# Designing a nanobody against a YCII-related domain-containing protein

The target, a YCII-related domain-containing protein from Actinomycetes: MSHFAVELVYGPDRARLEEVRPAHREYAKRLAEEGVLLAGGPWADDSGAMLVYSATDVDELRGVLDADPYTPAGVIEKVTIREWTPRTGQWL

The starting nanobody, numbered sequentially along its chain: EVQLVESGGGLVQAGGSLRLSCVASGISVSTATMAWYRQPPGNERDWVATIYKRITNYADSVKGRFTVSRDNAKNTLYLQMNSLEPEDTATYYCWDVRNDIWGQGTLVTVSS

The predicted pose of the binder on its target:
Amino acid sequence: MSHFAVELVYGPDRARLEEVRPAHREYAKRLAEEGVLLAGGPWADDSGAMLVYSATDVDELRGVLDADPYTPAGVIEKVTIREWTPRTGQWL
Amino acid sequence: EVQLVESGGGLVQAGGSLRLSCVASGISVSTATMAWYRQPPGNERDWVATIYKRITNYADSVKGRFTVSRDNAKNTLYLQMNSLEPEDTATYYCWDVRNDIWGQGTLVTVSS
């Protein structure tokens, strides 16, 4: 299993973002229960989000991200993915 | 080349059921992230459902009434639509999310 840091930048359509957000949050909750999403949440200004995932590889992660209701809704302007090695922290 | 071909649309009375099909070529539905969208007459396209492996997600407006599934041997995606309402009237599209490939659409009309 590998760990990935993901940053999302939201697009300008705030109304569509708010409309889809409940479905996104339900998906995120299920991923957290399954151990796939280790941590996640929006920036304080709600311009995007930071998330940490566990997946076998980046191809699996991209499938998980593509299935996020935000993705097909077209509300994500940018996705940044970086593989990450957790070393220190109270949440580890 | 990826191609998606929808079928199964038609006229149905409110409360009825339909099953839509999307036959894919050039990709494997068993590993691709696939989605259903719909476009009501005179409106923008709305997301309906997504499937990736065992993961399925639905828009709130269709939860409990619609089910997305696939048959990997036939490389076909399905949308089972139950308890149809006039508001479900739309052209329905399947979509390969990563490659941004759309089918031609199939029209569903729900009469009251």

All structures and binding effects here are computational predictions, with no experimental measurements behind them.

## The CDR2 loop

Say we engineer T56V into CDR2 of the binder. Gain, loss, or no real change in binding? A predicted loss, so the starting design remains the baseline. Binder Thr56 hydrogen-bonds to target Arg30 through its backbone, and valine keeps that bond. The contacts leave the loss unexplained.

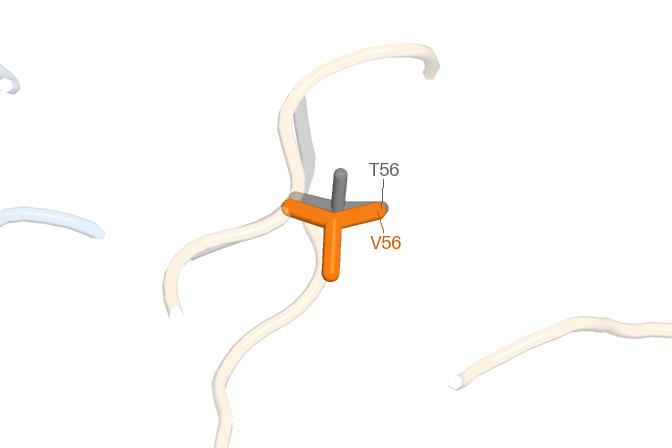
T56V, with no target residue near enough to draw; close-ups show old side chains in gray, new ones in orange and target residues in blue. These views use one predicted model apiece and draw its polar contacts as dashes; only those that persist from model to model count as bonds in the text.

Does Y52H/T56N/N57D cost us anything in binding? Yes, the predicted cost is large, and no reliable pose emerges. In the baseline, binder Tyr52 lies against target Gly63 and Val64. Binder Asn57 touches target Tyr27 and Pro69 and hydrogen-bonds to Arg30 and the Ala67 backbone. Aspartate cannot donate a hydrogen bond as asparagine does, one possible cause among three mutations.

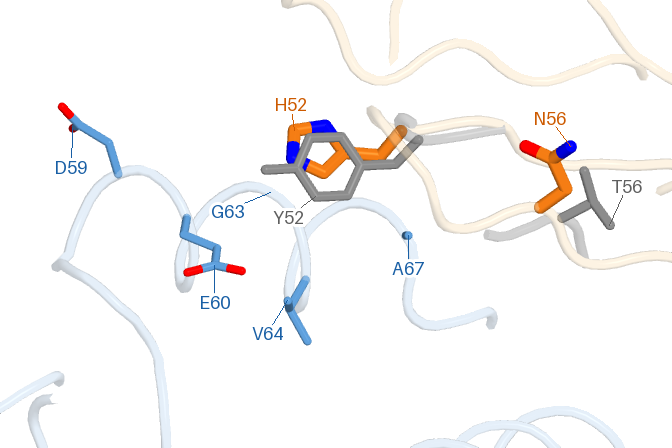
Y52H and T56N beside target Glu60, Gly63, Val64 and Ala67.

Is T50Y/I55W/N57I deleterious to binding? Yes, severely so in the prediction, which finds no convincing complex. Bulky rings replace binder Thr50, which rests on target Ala67, and binder Ile55, which meets target Tyr27. Isoleucine also removes the hydrogen-bonding amide at 57. Crowding or lost bonds could be responsible.

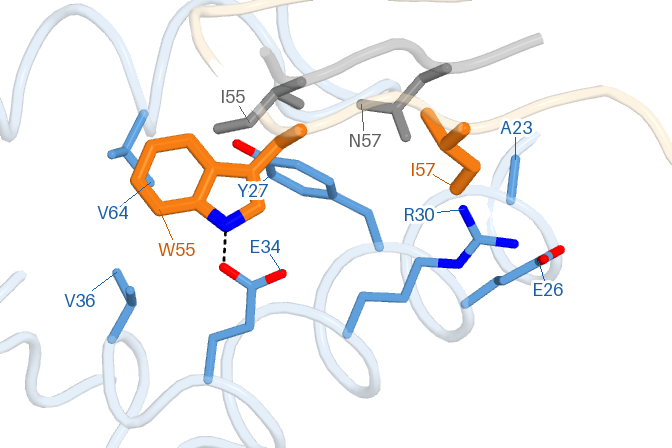
N57I and I55W near target Tyr27, Arg30 and Glu34.

## CDR3 and the neighboring loops

Would you expect V97Y to loosen the binder's hold? It is predicted to loosen it greatly, leaving the pose uncertain. Binder Val97, in CDR3, sits against target Asp66. This lone mutation suggests that a compact side chain fits where a long aromatic one does not.

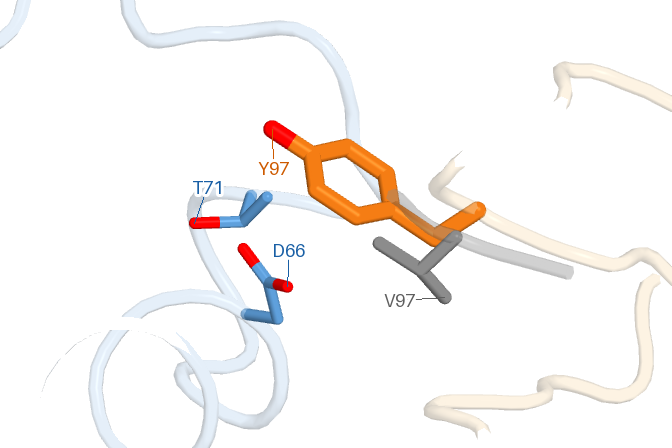
V97Y beside target Asp66 and Thr71.

Suppose we introduce Y58R in CDR2. Does binding rise, fall or hold? It falls sharply in the prediction. Binder Tyr58 only grazes target Ala23, and arginine makes no lasting contact. So small a change in contacts hardly explains the result; the ring may help support the binder's own loop.

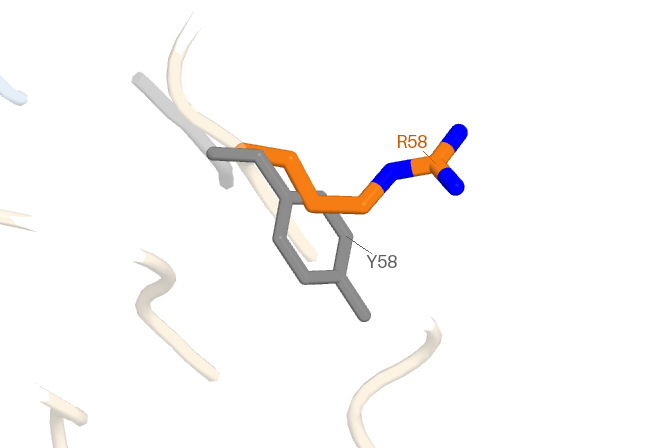
Y58R, with no target residue close enough to show.

Do we give up any binding with R54T? No, predicted binding holds about level, and the baseline stays. Neither arginine nor threonine at this CDR2 position engages the target consistently, which probably explains the tolerance.

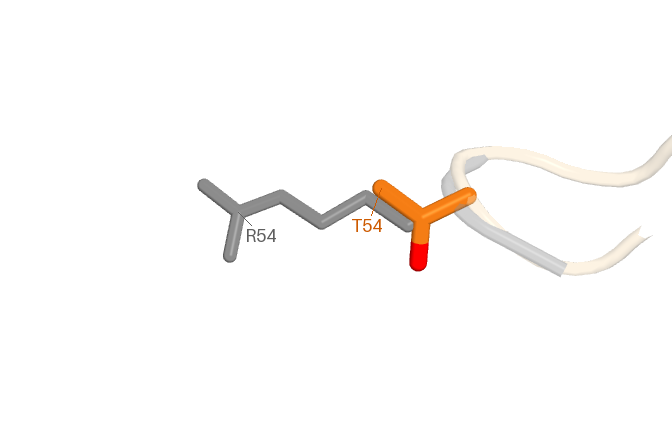
R54T, with no target residue within drawing range.

Is T33P/Y58F/V97L harmful to binding? Yes, the computed penalty is large, with no dependable pose. Binder Thr33, in CDR1, hydrogen-bonds to the backbone of target Gly63 and contacts Asp66 and Ala67. Proline may distort that stretch of the binder, but the variant also removes the hydroxyl at 58 and enlarges residue 97, so the cause is unresolved.

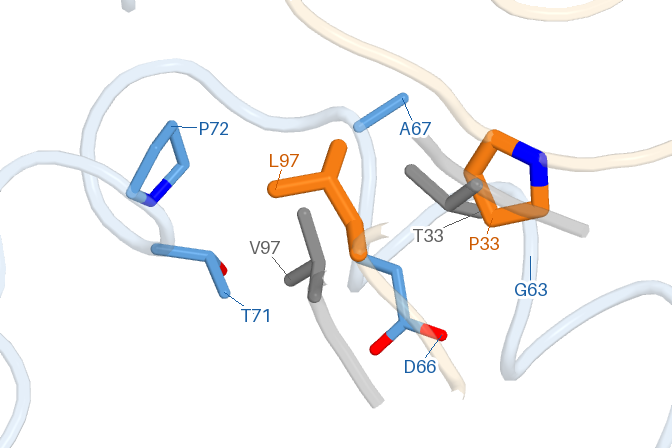
T33P and V97L near target Gly63, Asp66, Ala67 and Thr71.

Would Y52L/T56I/V97I weaken the binder's grip? Yes, the predicted grip is far weaker, and the binder cannot be placed with confidence. It loses the ring facing target Gly63 and Val64, loses the hydroxyl at 56, and gains bulk beside target Asp66. Any of these could contribute.

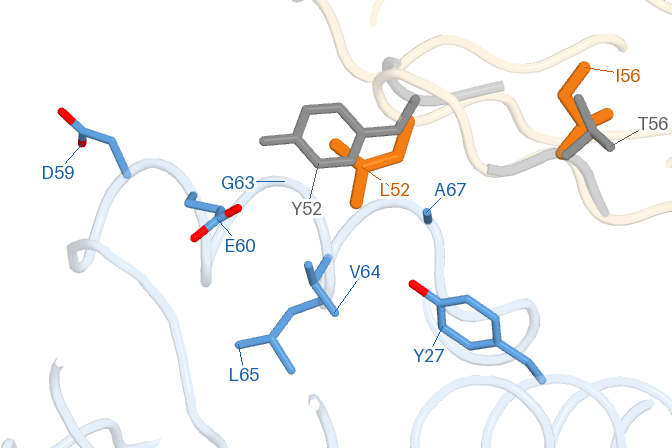
Y52L and T56I, laid onto the baseline pose, near target Tyr27, Gly63, Val64 and Ala67.

## Around target residues 62 to 67

Say we build in S28T/T33V/R54T. Gain, loss, or little change? A predicted gain, and this variant becomes the baseline. Binder Val33 gives up threonine's hydrogen bond but nestles against target Gly63, Asp66 and Ala67, and binder Tyr52 now reaches Ala67 too.

Valine resembles threonine in shape, with a methyl replacing the hydroxyl, which may suit the small, nonpolar glycine and alanine. Binder positions 28 and 54 make no stable target contact, and R54T alone was neutral. That makes T33V the likeliest contributor, although no variant isolates it.

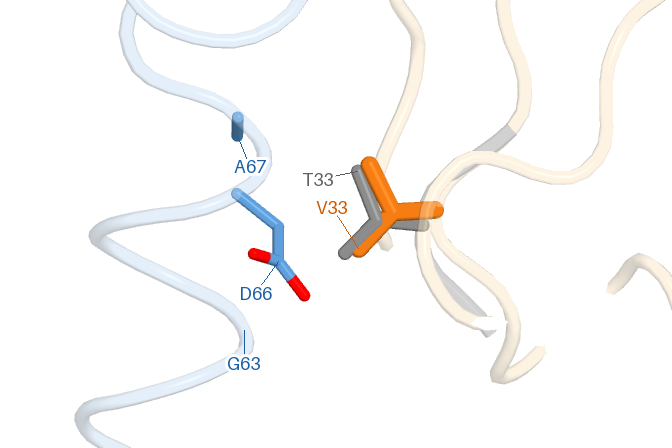
T33V beside target Gly63, Asp66 and Ala67.

Does R98Y cost any binding? Yes, a great deal by prediction, and no trustworthy pose remains. Binder Arg98, in CDR3, lies along target Arg62 and forms a salt bridge with Asp66. Tyrosine has no positive charge to offer that acid, a likely reason for the loss.

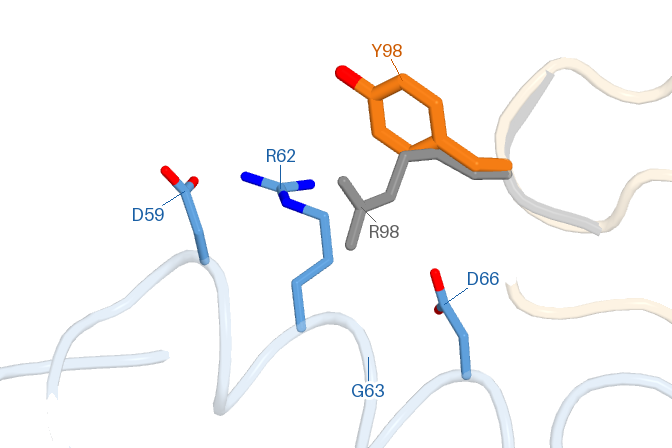
R98Y near target Asp59, Arg62 and Asp66.

Is Y52L on its own deleterious? Yes, predicted binding drops steeply and the pose becomes uncertain. Binder Tyr52 covers target Gly63 and Ala67. Such small residues leave a shallow helix surface, which a flat ring probably covers better than branched leucine can.

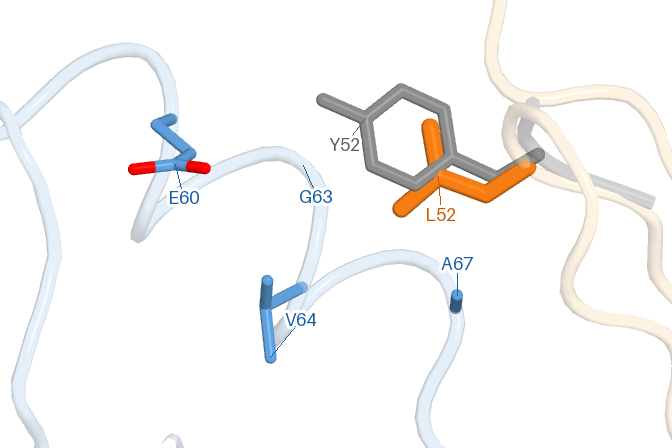
Y52L, laid onto the baseline pose, beside target Gly63, Val64 and Ala67.

Would you expect R98K to loosen the hold? It does loosen in the prediction. Lysine keeps the positive charge, yet only brushes target Asp66, losing both the salt bridge and the contact with target Arg62. Arginine's reach and broad guanidinium group appear to matter along with its charge.

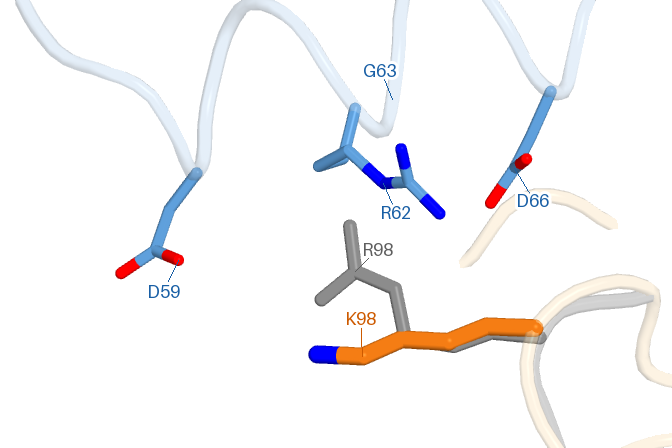
R98K near target Asp59, Arg62 and Asp66.

Suppose we make Y52D/Y58F/R98L. Is binding stronger, weaker or the same? It is predicted to be much weaker, with no credible pose. The variant removes both the ring over target Gly63 and Ala67 and the salt bridge to target Asp66. Other substitutions at binder positions 52 and 98 were costly alone, so either may suffice; Y58F cannot be judged separately.

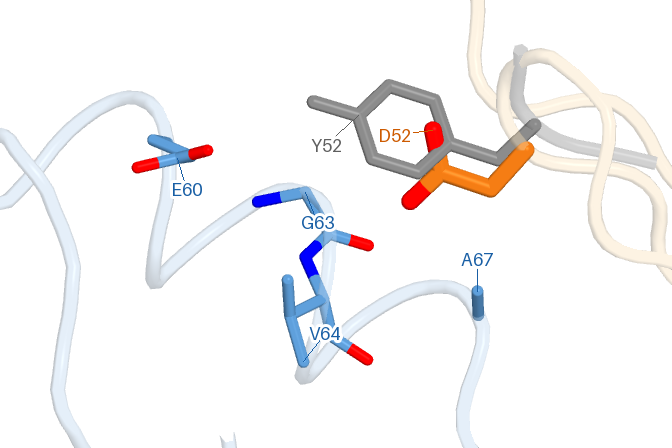
Y52D, laid onto the baseline pose, near target Glu60, Gly63 and Ala67.

Is there a binding cost to V33T/N57I/V97F? Yes, a heavy predicted one, and the complex is poorly defined. Threonine at 33 supported a pose in the starting design, so suspicion falls more on the other mutations. Binder Ile57 cannot reproduce asparagine's bonds to target Arg30 and Ala67, and binder Phe97 puts a ring where tyrosine fared badly.

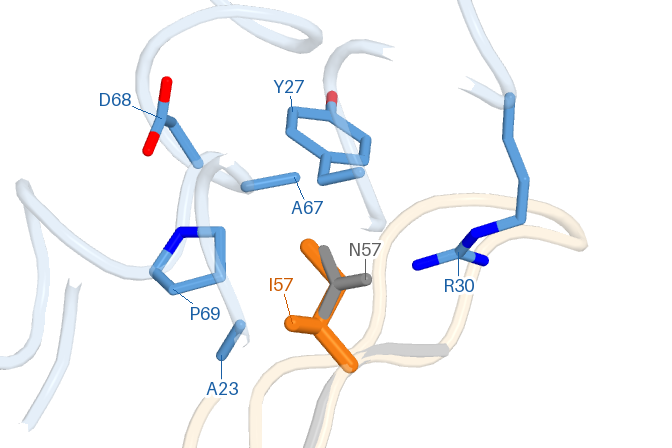
N57I, laid onto the baseline pose, among target Tyr27, Arg30, Ala67 and Pro69.

Is Y52L/I55F/R98T damaging to binding? Yes, the modelled damage is severe, with no reliable placement of the binder. Y52L was very costly by itself, and threonine at 98 cannot form a salt bridge with target Asp66. Those changes could mask whatever phenylalanine at 55 does beside target Tyr27.

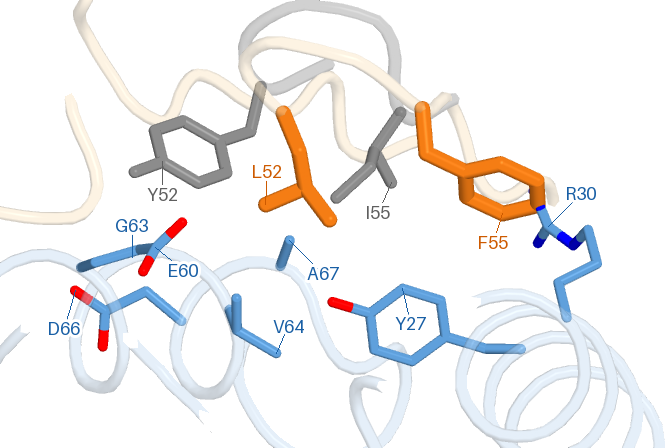
Y52L and I55F, laid onto the baseline pose, near target Tyr27, Arg30, Gly63 and Ala67.

## CDR2 and target residues 27 to 34

Would you expect I55Y to loosen the binder's hold? No, it is predicted to tighten it, and the variant becomes the baseline. Binder Ile55 touched only target Tyr27. Tyrosine keeps that contact, extends to target Leu31 and Glu34, and hydrogen-bonds to Glu34. Its ring seems suited to the hydrophobic patch and its hydroxyl to the acid at the edge.

Elsewhere, binder Arg98 gains a hydrogen bond to the backbone of target Asp59, while binder Glu44 loses its salt bridge with target Arg16.

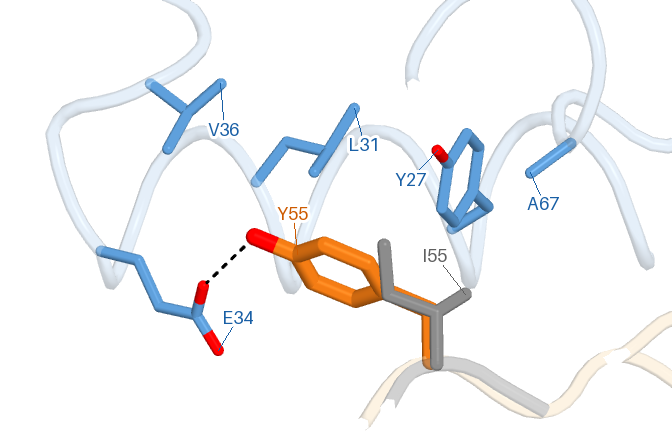
I55Y beside target Tyr27, Leu31 and Glu34.

Say we now introduce Y55S. Gain, loss, or no real change? A large predicted loss. Binder Ser55 finds a hydrogen bond to target Arg30 but gives up tyrosine's contacts with Tyr27, Leu31 and Glu34. A hydroxyl on so short a side chain apparently cannot make up for the uncovered surface.

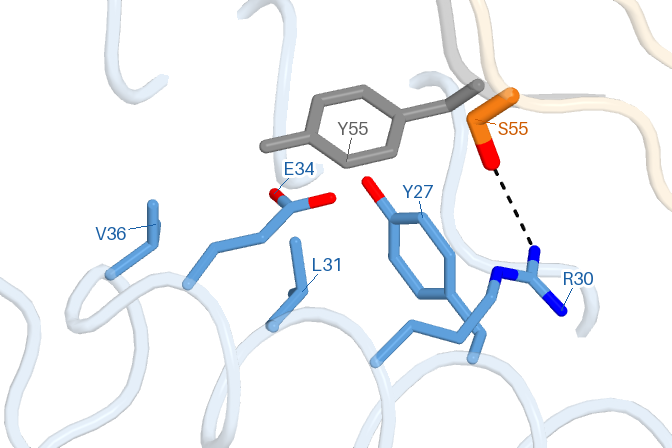
Y55S near target Tyr27, Arg30, Leu31 and Glu34.

Does Y52F/Y55M/T56S cost us anything? Yes, computed binding is far weaker. Binder Phe52 touches the same target residues as tyrosine, now Gly63, Val64 and Ala67, and binder Ser56 keeps the backbone bond to target Arg30. Binder Met55 still meets target Tyr27 and Leu31 but misses Glu34, while binder Glu44 regains its salt bridge with target Arg16. Losing Glu34 is the clearest setback, though the other two mutations may share the blame.

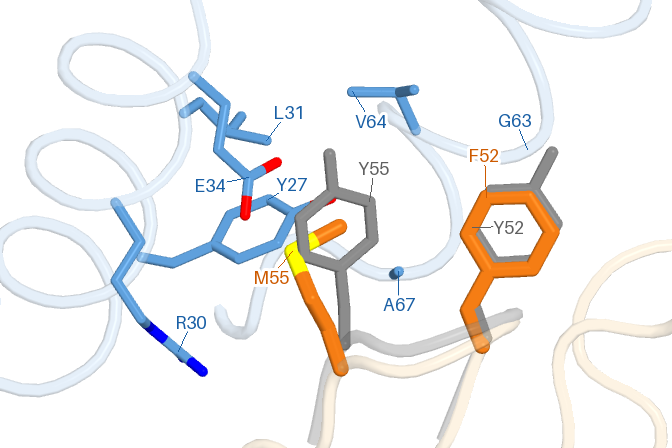
Y55M and Y52F near target Tyr27, Leu31, Glu34, Gly63 and Ala67.

Is Y52L/N57G/Y58R deleterious? Yes, strongly so in the prediction, which settles on no clear pose. Y52L and Y58R were each very costly alone. Glycine at 57 also removes the binder side chain that links target Arg30 and Ala67, but its own share is unknown.

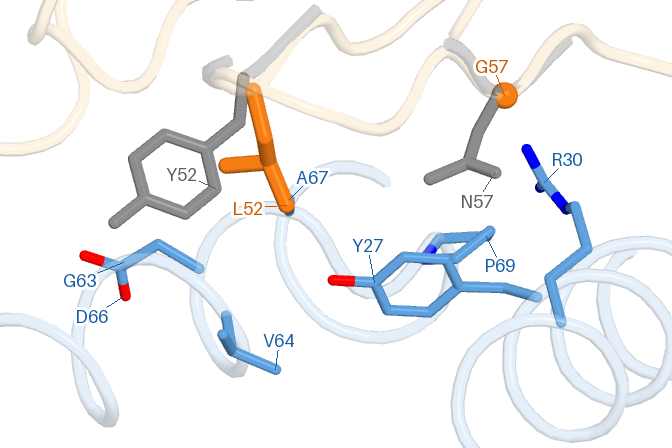
Y52L and N57G, laid onto the baseline pose, near target Tyr27, Arg30, Gly63, Ala67 and Pro69.

## The whole interface

The best design overall carries S28T/T33V/R54T/I55Y. Its interface is confidently modelled, and it is predicted to bind far better than the starting design.

Its sequence: EVQLVESGGGLVQAGGSLRLSCVASGITVSTAVMAWYRQPPGNERDWVATIYKTYTNYADSVKGRFTVSRDNAKNTLYLQMNSLEPEDTATYYCWDVRNDIWGQGTLVTVSS

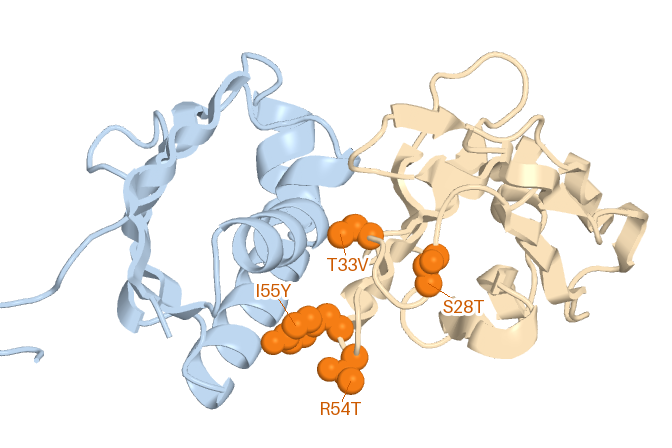
The final complex, with the target in pale blue, the binder in pale orange and side chains that differ from the start as orange spheres.

The predictions favor a binder that covers two helical stretches of the target. Against target Tyr27, Leu31 and Glu34, they favor tyrosine at binder position 55, combining a broad ring with a hydrogen bond. Over target Gly63, Val64 and Ala67, they favor tyrosine at 52, accompanied by compact residues: valine at 33, probably, and threonine at 50. Binder Asn57 links the two stretches through target Arg30 and Ala67, although it was never mutated alone. At target Asp66, the preference is for valine at binder position 97 and arginine at 98.

Other contacts were never varied, so their importance is untested. Binder Tyr37, Trp47 and Trp95 gather around target Pro72, and binder Asp46, Lys53 and Lys63 form salt bridges with target Arg16, Glu60 and Glu26, respectively.

The predictions argue against leucine at binder position 52, a small side chain at 55, a bulky ring at 97, and replacing Arg98, even with lysine. They also favor keeping binder Thr56 and Tyr58, whose side chains seem to matter more than their target contacts suggest.